Recognition of the N-acyltransferase YncA by a helical minibinder

A phenylalanine projects from a loop of the N-acyltransferase YncA, from Actinomycetota, offering a broad aromatic surface to the 73-residue minibinder examined here. All structures and outcomes below were computed, and no experiment backs any statement about binding.

Target sequence: MKITMPNTPKVAVRPATLTDTVPLMQIYNREVLGSRVTLDLVPRTIETQTKWIEEHLGPYPALVATISEQVVGFASVSPYRVRPGYSTTVEDSIYIDPNFQGRGIGKLLLSNIVGLAAKHGFHACMARVASDHTASLALHKSIGFFEVGLEREVGRKFGKWIDMMLLELLLKPQ

Starting binder sequence: SEEEEEEEKKIKELKKEAEKEIEELIKELGNEEEAKGRLEDMKEVKMTLEELKIYVPYTIKLLKEKLKKKKKQ

Predicted complex (target, then binder):
Amino acid sequence: MKITMPNTPKVAVRPATLTDTVPLMQIYNREVLGSRVTLDLVPRTIETQTKWIEEHLGPYPALVATISEQVVGFASVSPYRVRPGYSTTVEDSIYIDPNFQGRGIGKLLLSNIVGLAAKHGFHACMARVASDHTASLALHKSIGFFEVGLEREVGRKFGKWIDMMLLELLLKPQ
Amino acid sequence: SEEEEEEEKKIKELKKEAEKEIEELIKELGNEEEAKGRLEDMKEVKMTLEELKIYVPYTIKLLKEKLKKKKKQ
Repeated sequence: MKITMPNTPKVAVRPATLTDTVPLMQIYNREVLGSRVTLDLVPRTIETQTKWIEEHLGPYPALVATISEQVVGFASVSPYRVRPGYSTTVEDSIYIDPNFQGRGIGKLLLSNIVGLAAKHGFHACMARVASDHTASLALHKSIGFFEVGLEREVGRKFGKWIDMMLLELLLKPQ
Repeated sequence: SEEEEEEEKKIKELKKEAEKEIEELIKELGNEEEAKGRLEDMKEVKMTLEELKIYVPYTIKLLKEKLKKKKKQ
């Protein structure tokens, strides 16, 4: 008997839907309450997470990663800044359930979300990453993001000032 | 406006009440730095009244759960 490796990847990526409200909220709120990965201080409710997903059903997509139907991470792009001259630029965010980190899920999500942003016609993708979040910095650089600059003490969380590294990827026309 | 002044007054009252309870929990936790930092966040970061109504109960619940784990030891 020959043993063959499955060709189907265990990690799947798909668009977020409203059925993902609770698992996305749980992943996100764990970071809100327990880390400096996000500068949000107020956990999301089902209502605010539902509205967040609705904002990502159009030109600013969101993707989820699943293992055996369990949502284990998500990524999205959102408007970079409100003035109309920035409308061609998005900002990414990515969150991975801590129990599933170190498995390449972040790279899969990030590569897919920036590819989708390019297909939607965006020109640049920005990221803001806490300067001591070495895994996220390395992840973004591995996709081709470059460092724009260090924003010193622009964030405040858990009684500490936070430096943010601004990263940028110029998206290729598709 | 009078509506903005009334909301700001409610924010200050909510923070004052929350601060008392959070400070007591911090003392019971042995003045843990993370717990103190959460109080500093509430005092220094501008939040709307709606945001505080979510933030304060979550913070108190989190600190009480930490205290329960400490007392079981």

That residue, Phe158, lay between Lys157 and Gly159, close to Arg156. The target's site also included a helical stretch around Leu33 and a loop bearing Leu41, Val42 and Pro43. In the starting binder, helix 2 met the Phe158 region through Arg38, Asp41 and Glu44, while helix 3 and the loop before it covered the other hydrophobic side chains. Each mutant was made from the running best and compared with it, and swaps are numbered along the binder.

M47F, in the binder's loop between helices 2 and 3, was predicted to be harmless but no help. Methionine had rested against the target's Leu41, and the phenylalanine reached Val42 as well. The wider contact brought no evident benefit, and the starting design remained the running best.

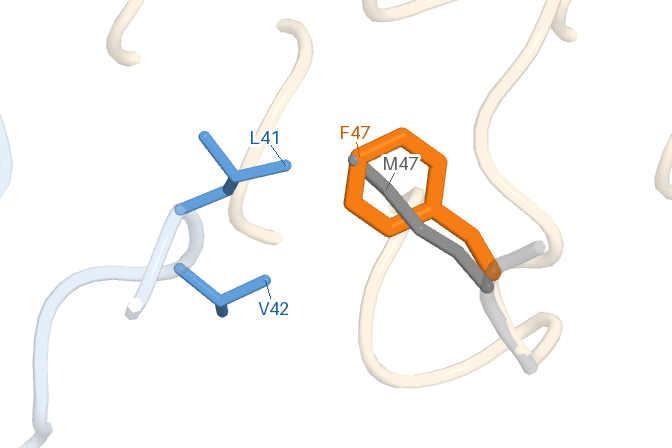
M47F beside the target's Leu41 and Val42, with the old side chain gray, the new one orange and target residues blue. Dashes in these pictures mark polar contacts in a single prediction; only those that persist from model to model count as bonds in the text.

With L62F, in helix 3, the modelled interaction got stronger. Leucine had only grazed the target's Leu33, whereas the ring lay against both Leu33 and Gly34. Glycine leaves the neighbouring backbone exposed, which probably suited a large, flat side chain. Elsewhere, the binder's Glu34 met Phe158 and its Glu40 left Gly159. This mutant became the running best.

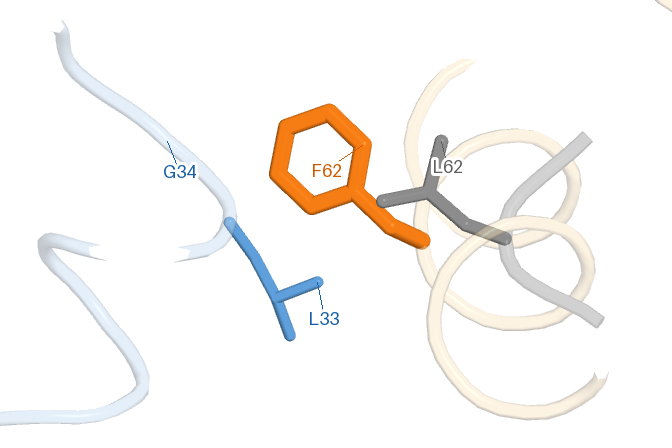
L62F with the target's Leu33 and Gly34.

E34R+G37A, both in helix 2, made predicted affinity fall sharply. Arg34 gave up the glutamate's contact with Phe158 and merely brushed the target's Leu33. Ala37 pressed on Phe158, which glycine had hardly reached. Either the charge reversal or crowding by the new methyl group could have been responsible.

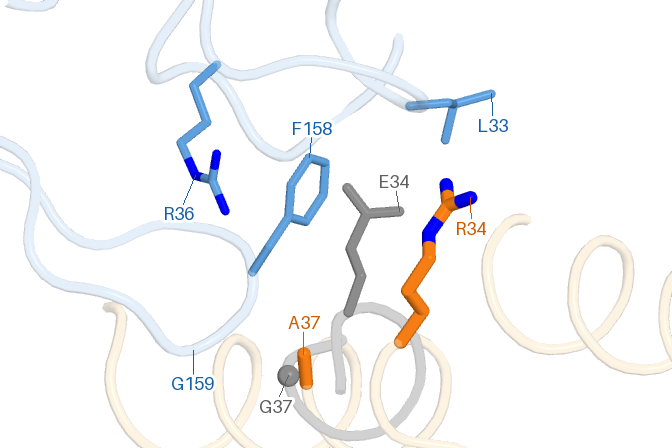
E34R+G37A near the target's Leu33, Arg36, Phe158 and Gly159.

Y55K, in helix 3, was predicted to destabilize the complex. Lysine kept the tyrosine's contact with the target's Leu41 and added a hydrogen bond to its backbone, while the binder's Glu34 slipped off Phe158. A thin, charged chain probably covered the leucine less well than a ring, and the hydrogen bond did not make up the difference.

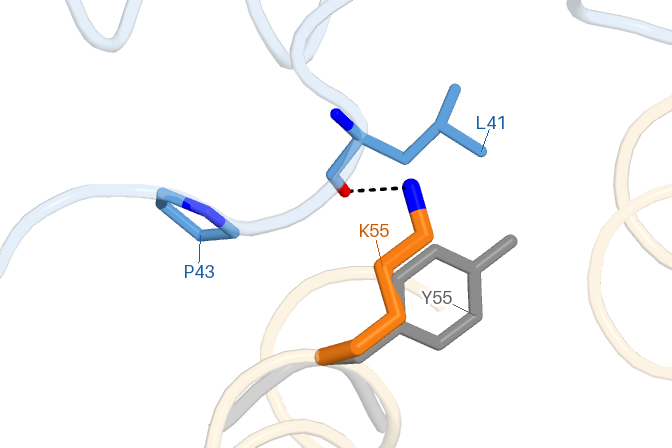
Y55K with the target's Leu41 and Pro43.

The mutant F62N was predicted to bind worse. The small, polar asparagine found no steady partner where the ring had covered the target's Leu33 and Gly34, and the binder's Glu34 lost Phe158. Together with the leucine result, this suggested that position 62 needed hydrophobic bulk and reach.

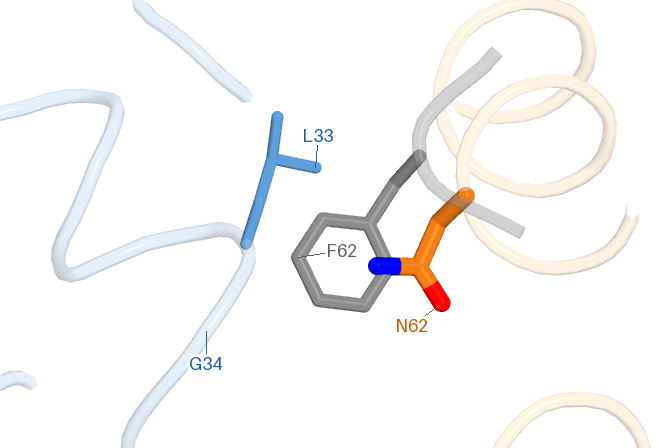
F62N with the target's Leu33 and Gly34.

R38M+E44I, in helix 2, weakened the modelled interaction. Arg38 had hydrogen-bonded to the backbone of the target's Leu33 and lain along Phe158; methionine cannot donate such a bond and scarcely reached the ring. Ile44 touched Arg156 without the glutamate's salt bridge, which the binder's Asp41 took over. The binder's Glu34 and Phe62 also lost Phe158 and Leu33, respectively, so the cost could not be assigned to one swap.

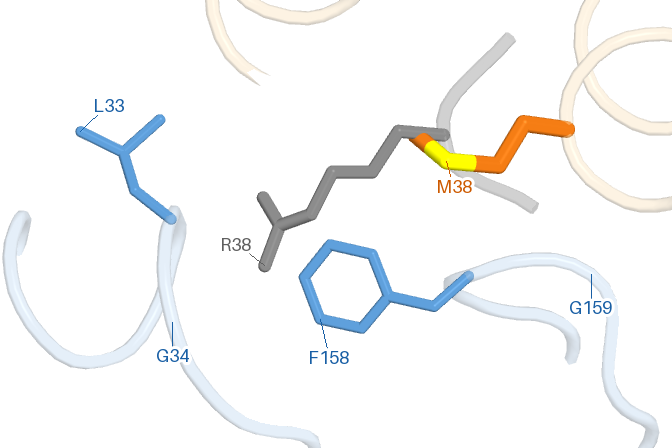
R38M with the target's Leu33, Gly34, Phe158 and Gly159.

Predicted affinity fell with E34L+Y58F, which altered helices 2 and 3. Leu34 touched Phe158 as glutamate had, and Phe58, lacking only the tyrosine's hydroxyl, still met the target's Leu33 and Pro43. The binder's Glu33 even gained a salt bridge with the target's Lys160. These contacts did not explain the decline.

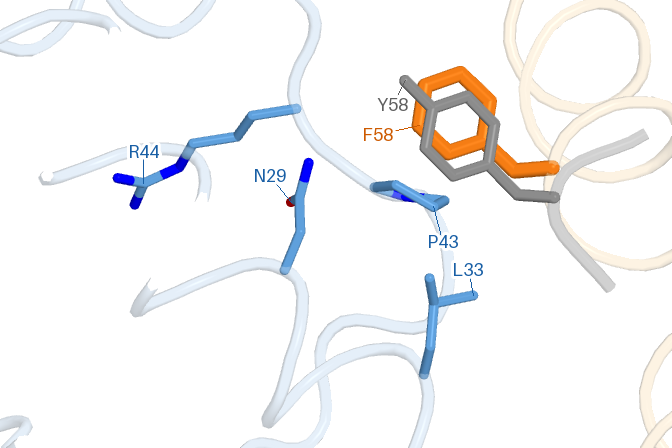
Y58F with the target's Asn29, Leu33, Pro43 and Arg44.

R38T+Y55V was predicted to be harmful. Threonine lost the arginine's hydrogen bond to the target's Leu33 and made little contact with Phe158, while Val55 touched Val42 in place of Leu41. Both side chains were probably too short for their former partners, though their effects were not separated.

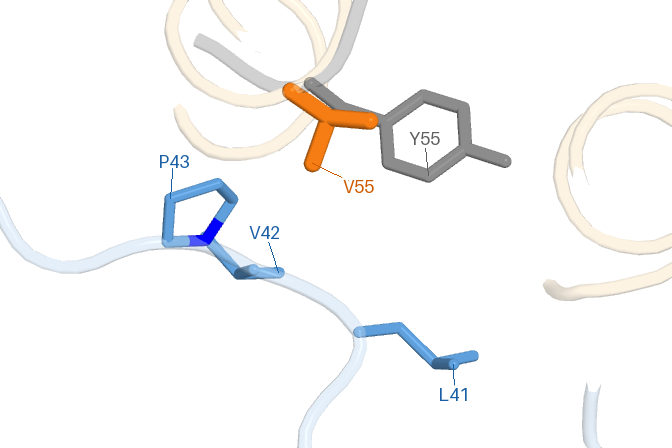
Y55V with the target's Leu41, Val42 and Pro43.

R38Y+E51Y was predicted to destabilize the complex severely. Arg38 had linked the target's Leu33 and Phe158, and Glu51, in helix 3, had leaned on Val42. With both replaced by rigid rings, the binder could not be placed reliably, so the new contacts were unknown.

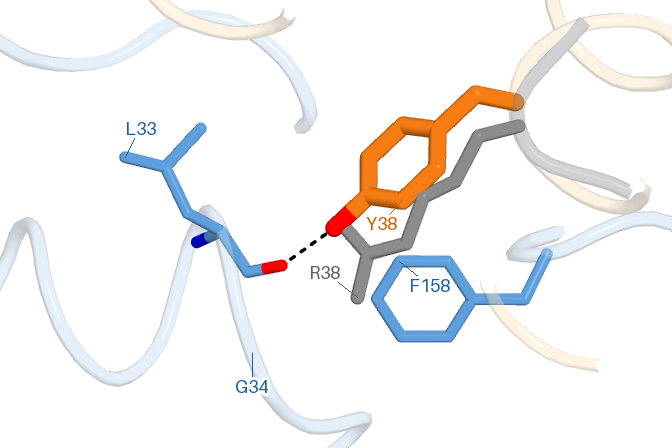
R38Y with the target's Leu33, Gly34 and Phe158.

For R38M+Y58F, the modelled interaction got weaker. Methionine lay against Phe158 this time but again offered no hydrogen bond, and Phe58 kept the target's Pro43 while losing Leu33. Nonpolar contact alone seemed a poor substitute for arginine, although the second swap clouded that inference.

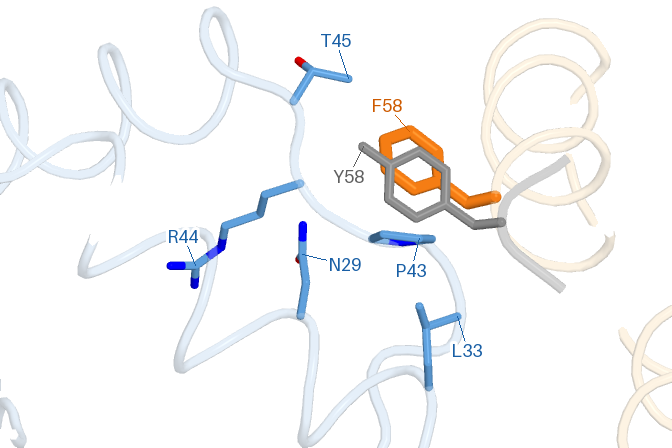
Y58F with the target's Asn29, Leu33, Pro43, Arg44 and Thr45.

A steep fall in predicted affinity followed R38N+E44L. The short asparagine lost the backbone hydrogen bond and only skimmed Phe158. Leu44 exchanged a salt bridge for nonpolar contact with the target's Arg156 and Trp161, and the binder's Asp41 again paired with Arg156. The binder's Tyr58 also left Leu33. The added hydrophobic contact apparently could not offset these losses.

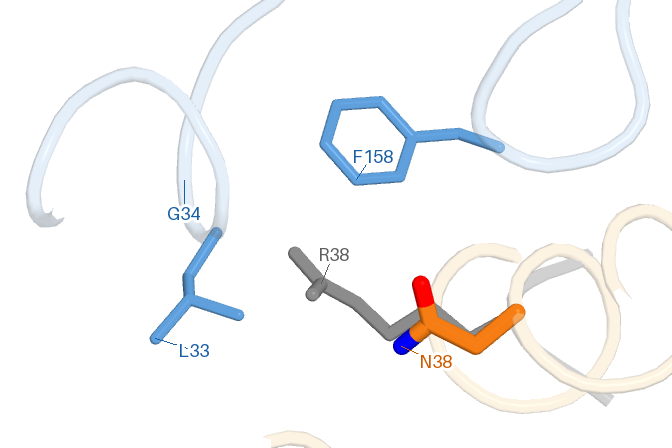
R38N with the target's Leu33, Gly34 and Phe158.

R38Q+F62Y was predicted to bind worse. Glutamine preserved both the hydrogen bond to the target's Leu33 and the contact with Phe158, and Tyr62 still covered Leu33 and Gly34. The contacts thus gave no explanation; the missing positive charge or the added hydroxyl may have mattered.

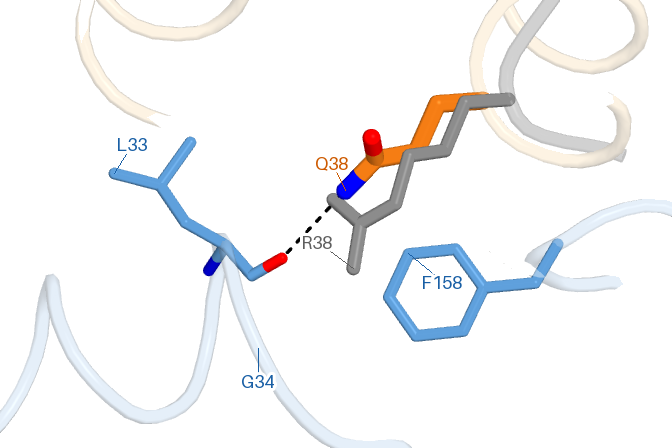
R38Q with the target's Leu33, Gly34 and Phe158.

E34V+Y58F was predicted to stabilize the complex. Valine touched the target's Gly34 as well as Phe158, while Phe58 kept Pro43 and let go of Leu33. The binder's Arg38 shifted, trading its hydrogen bond to Leu33 for bonds to the backbones of Val32 and Leu41, and now resting against Leu33. Since E34L+Y58F differed only at position 34, valine was favored over leucine there, perhaps because its compact shape let the arginine settle. Whether Y58F itself helped remained unknown. Both swaps were carried into the new running best.

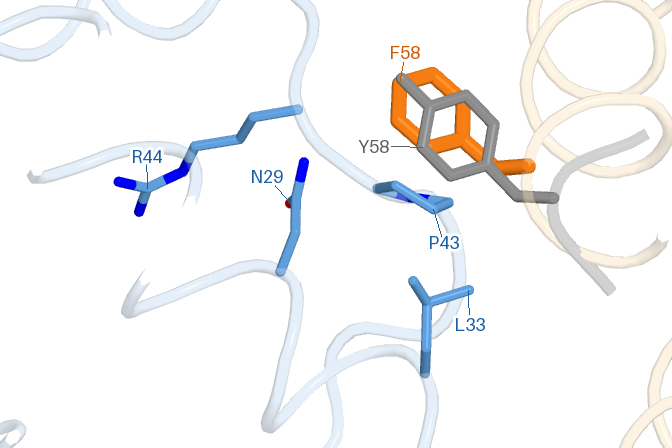
Y58F with the target's Asn29, Leu33, Pro43 and Arg44.

G37V+V45F, in helix 2 and the following loop, made the modelled interaction much weaker. Val37 pressed on Phe158, which glycine had only brushed, and Phe45 added the target's Arg156 to the valine's contact with Leu41. However, the binder's Val34 lost both Gly34 and Phe158, and Arg38 lost its bond to Val32 and returned to the Leu33 backbone. Extra bulk may have wedged helix 2 out of position, though either swap could have done so.

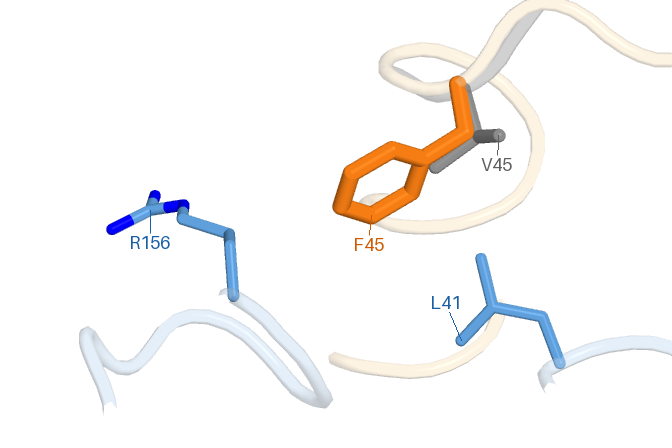
V45F with the target's Leu41 and Arg156.

R38K lowered predicted affinity. Lysine retained the charge and the contact with Phe158, but it hydrogen-bonded to the backbone of the target's Leu33, where arginine had bridged Val32 and Leu41. The binder's Tyr55 also lost Val42. This lone swap suggested that charge was not enough, and that arginine's broad guanidinium group, able to donate hydrogen bonds in several directions, mattered.

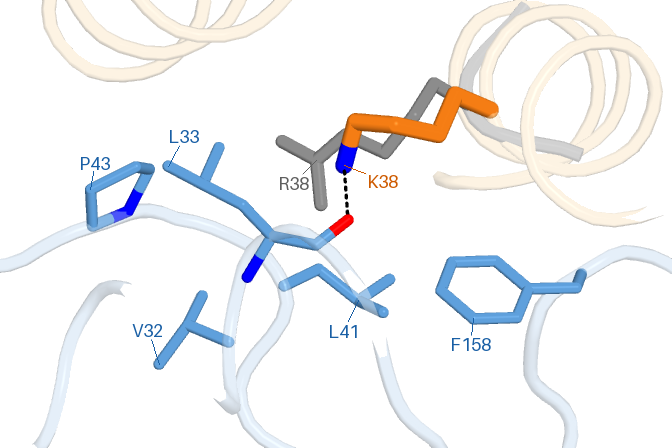
R38K with the target's Val32, Leu33, Leu41, Pro43 and Phe158.

The best design overall was therefore E34V+Y58F+L62F. It was predicted to bind far better than the starting design, and its interface was modelled with confidence.

Final binder sequence: SEEEEEEEKKIKELKKEAEKEIEELIKELGNEEVAKGRLEDMKEVKMTLEELKIYVPFTIKFLKEKLKKKKKQ

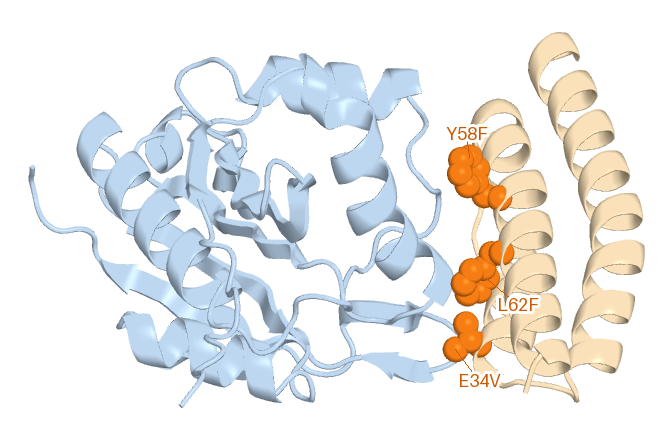
The final complex, with the target pale blue, the binder pale orange and the side chains that differ from the start as orange spheres.

For this target, the predictions favored an arginine at binder position 38, lying against Leu33 and Phe158 and hydrogen-bonding to the backbones of Val32 and Leu41. Every mutant that replaced it was predicted to bind worse, although only lysine was tried alone. They also favored phenylalanine at 62 over the target's Leu33 and Gly34, a compact valine at 34 beside Phe158, and tyrosine at 55 against Leu41 and Val42. An aromatic ring at 58 covered Pro43, and the binder's Val45, Glu51 and Ile54 completed the contact with that loop. Its Asp41 held the Phe158 backbone, and its Glu44 paired with Arg156.

The predictions argued against a small polar residue at 62 and lysine at 55. On the weaker evidence of paired swaps, they also disfavored enlarging Gly37, placing arginine or leucine at 34, and making Glu44 hydrophobic. Added contacts alone were no guide to predicted affinity, especially when the existing ones shifted to make room.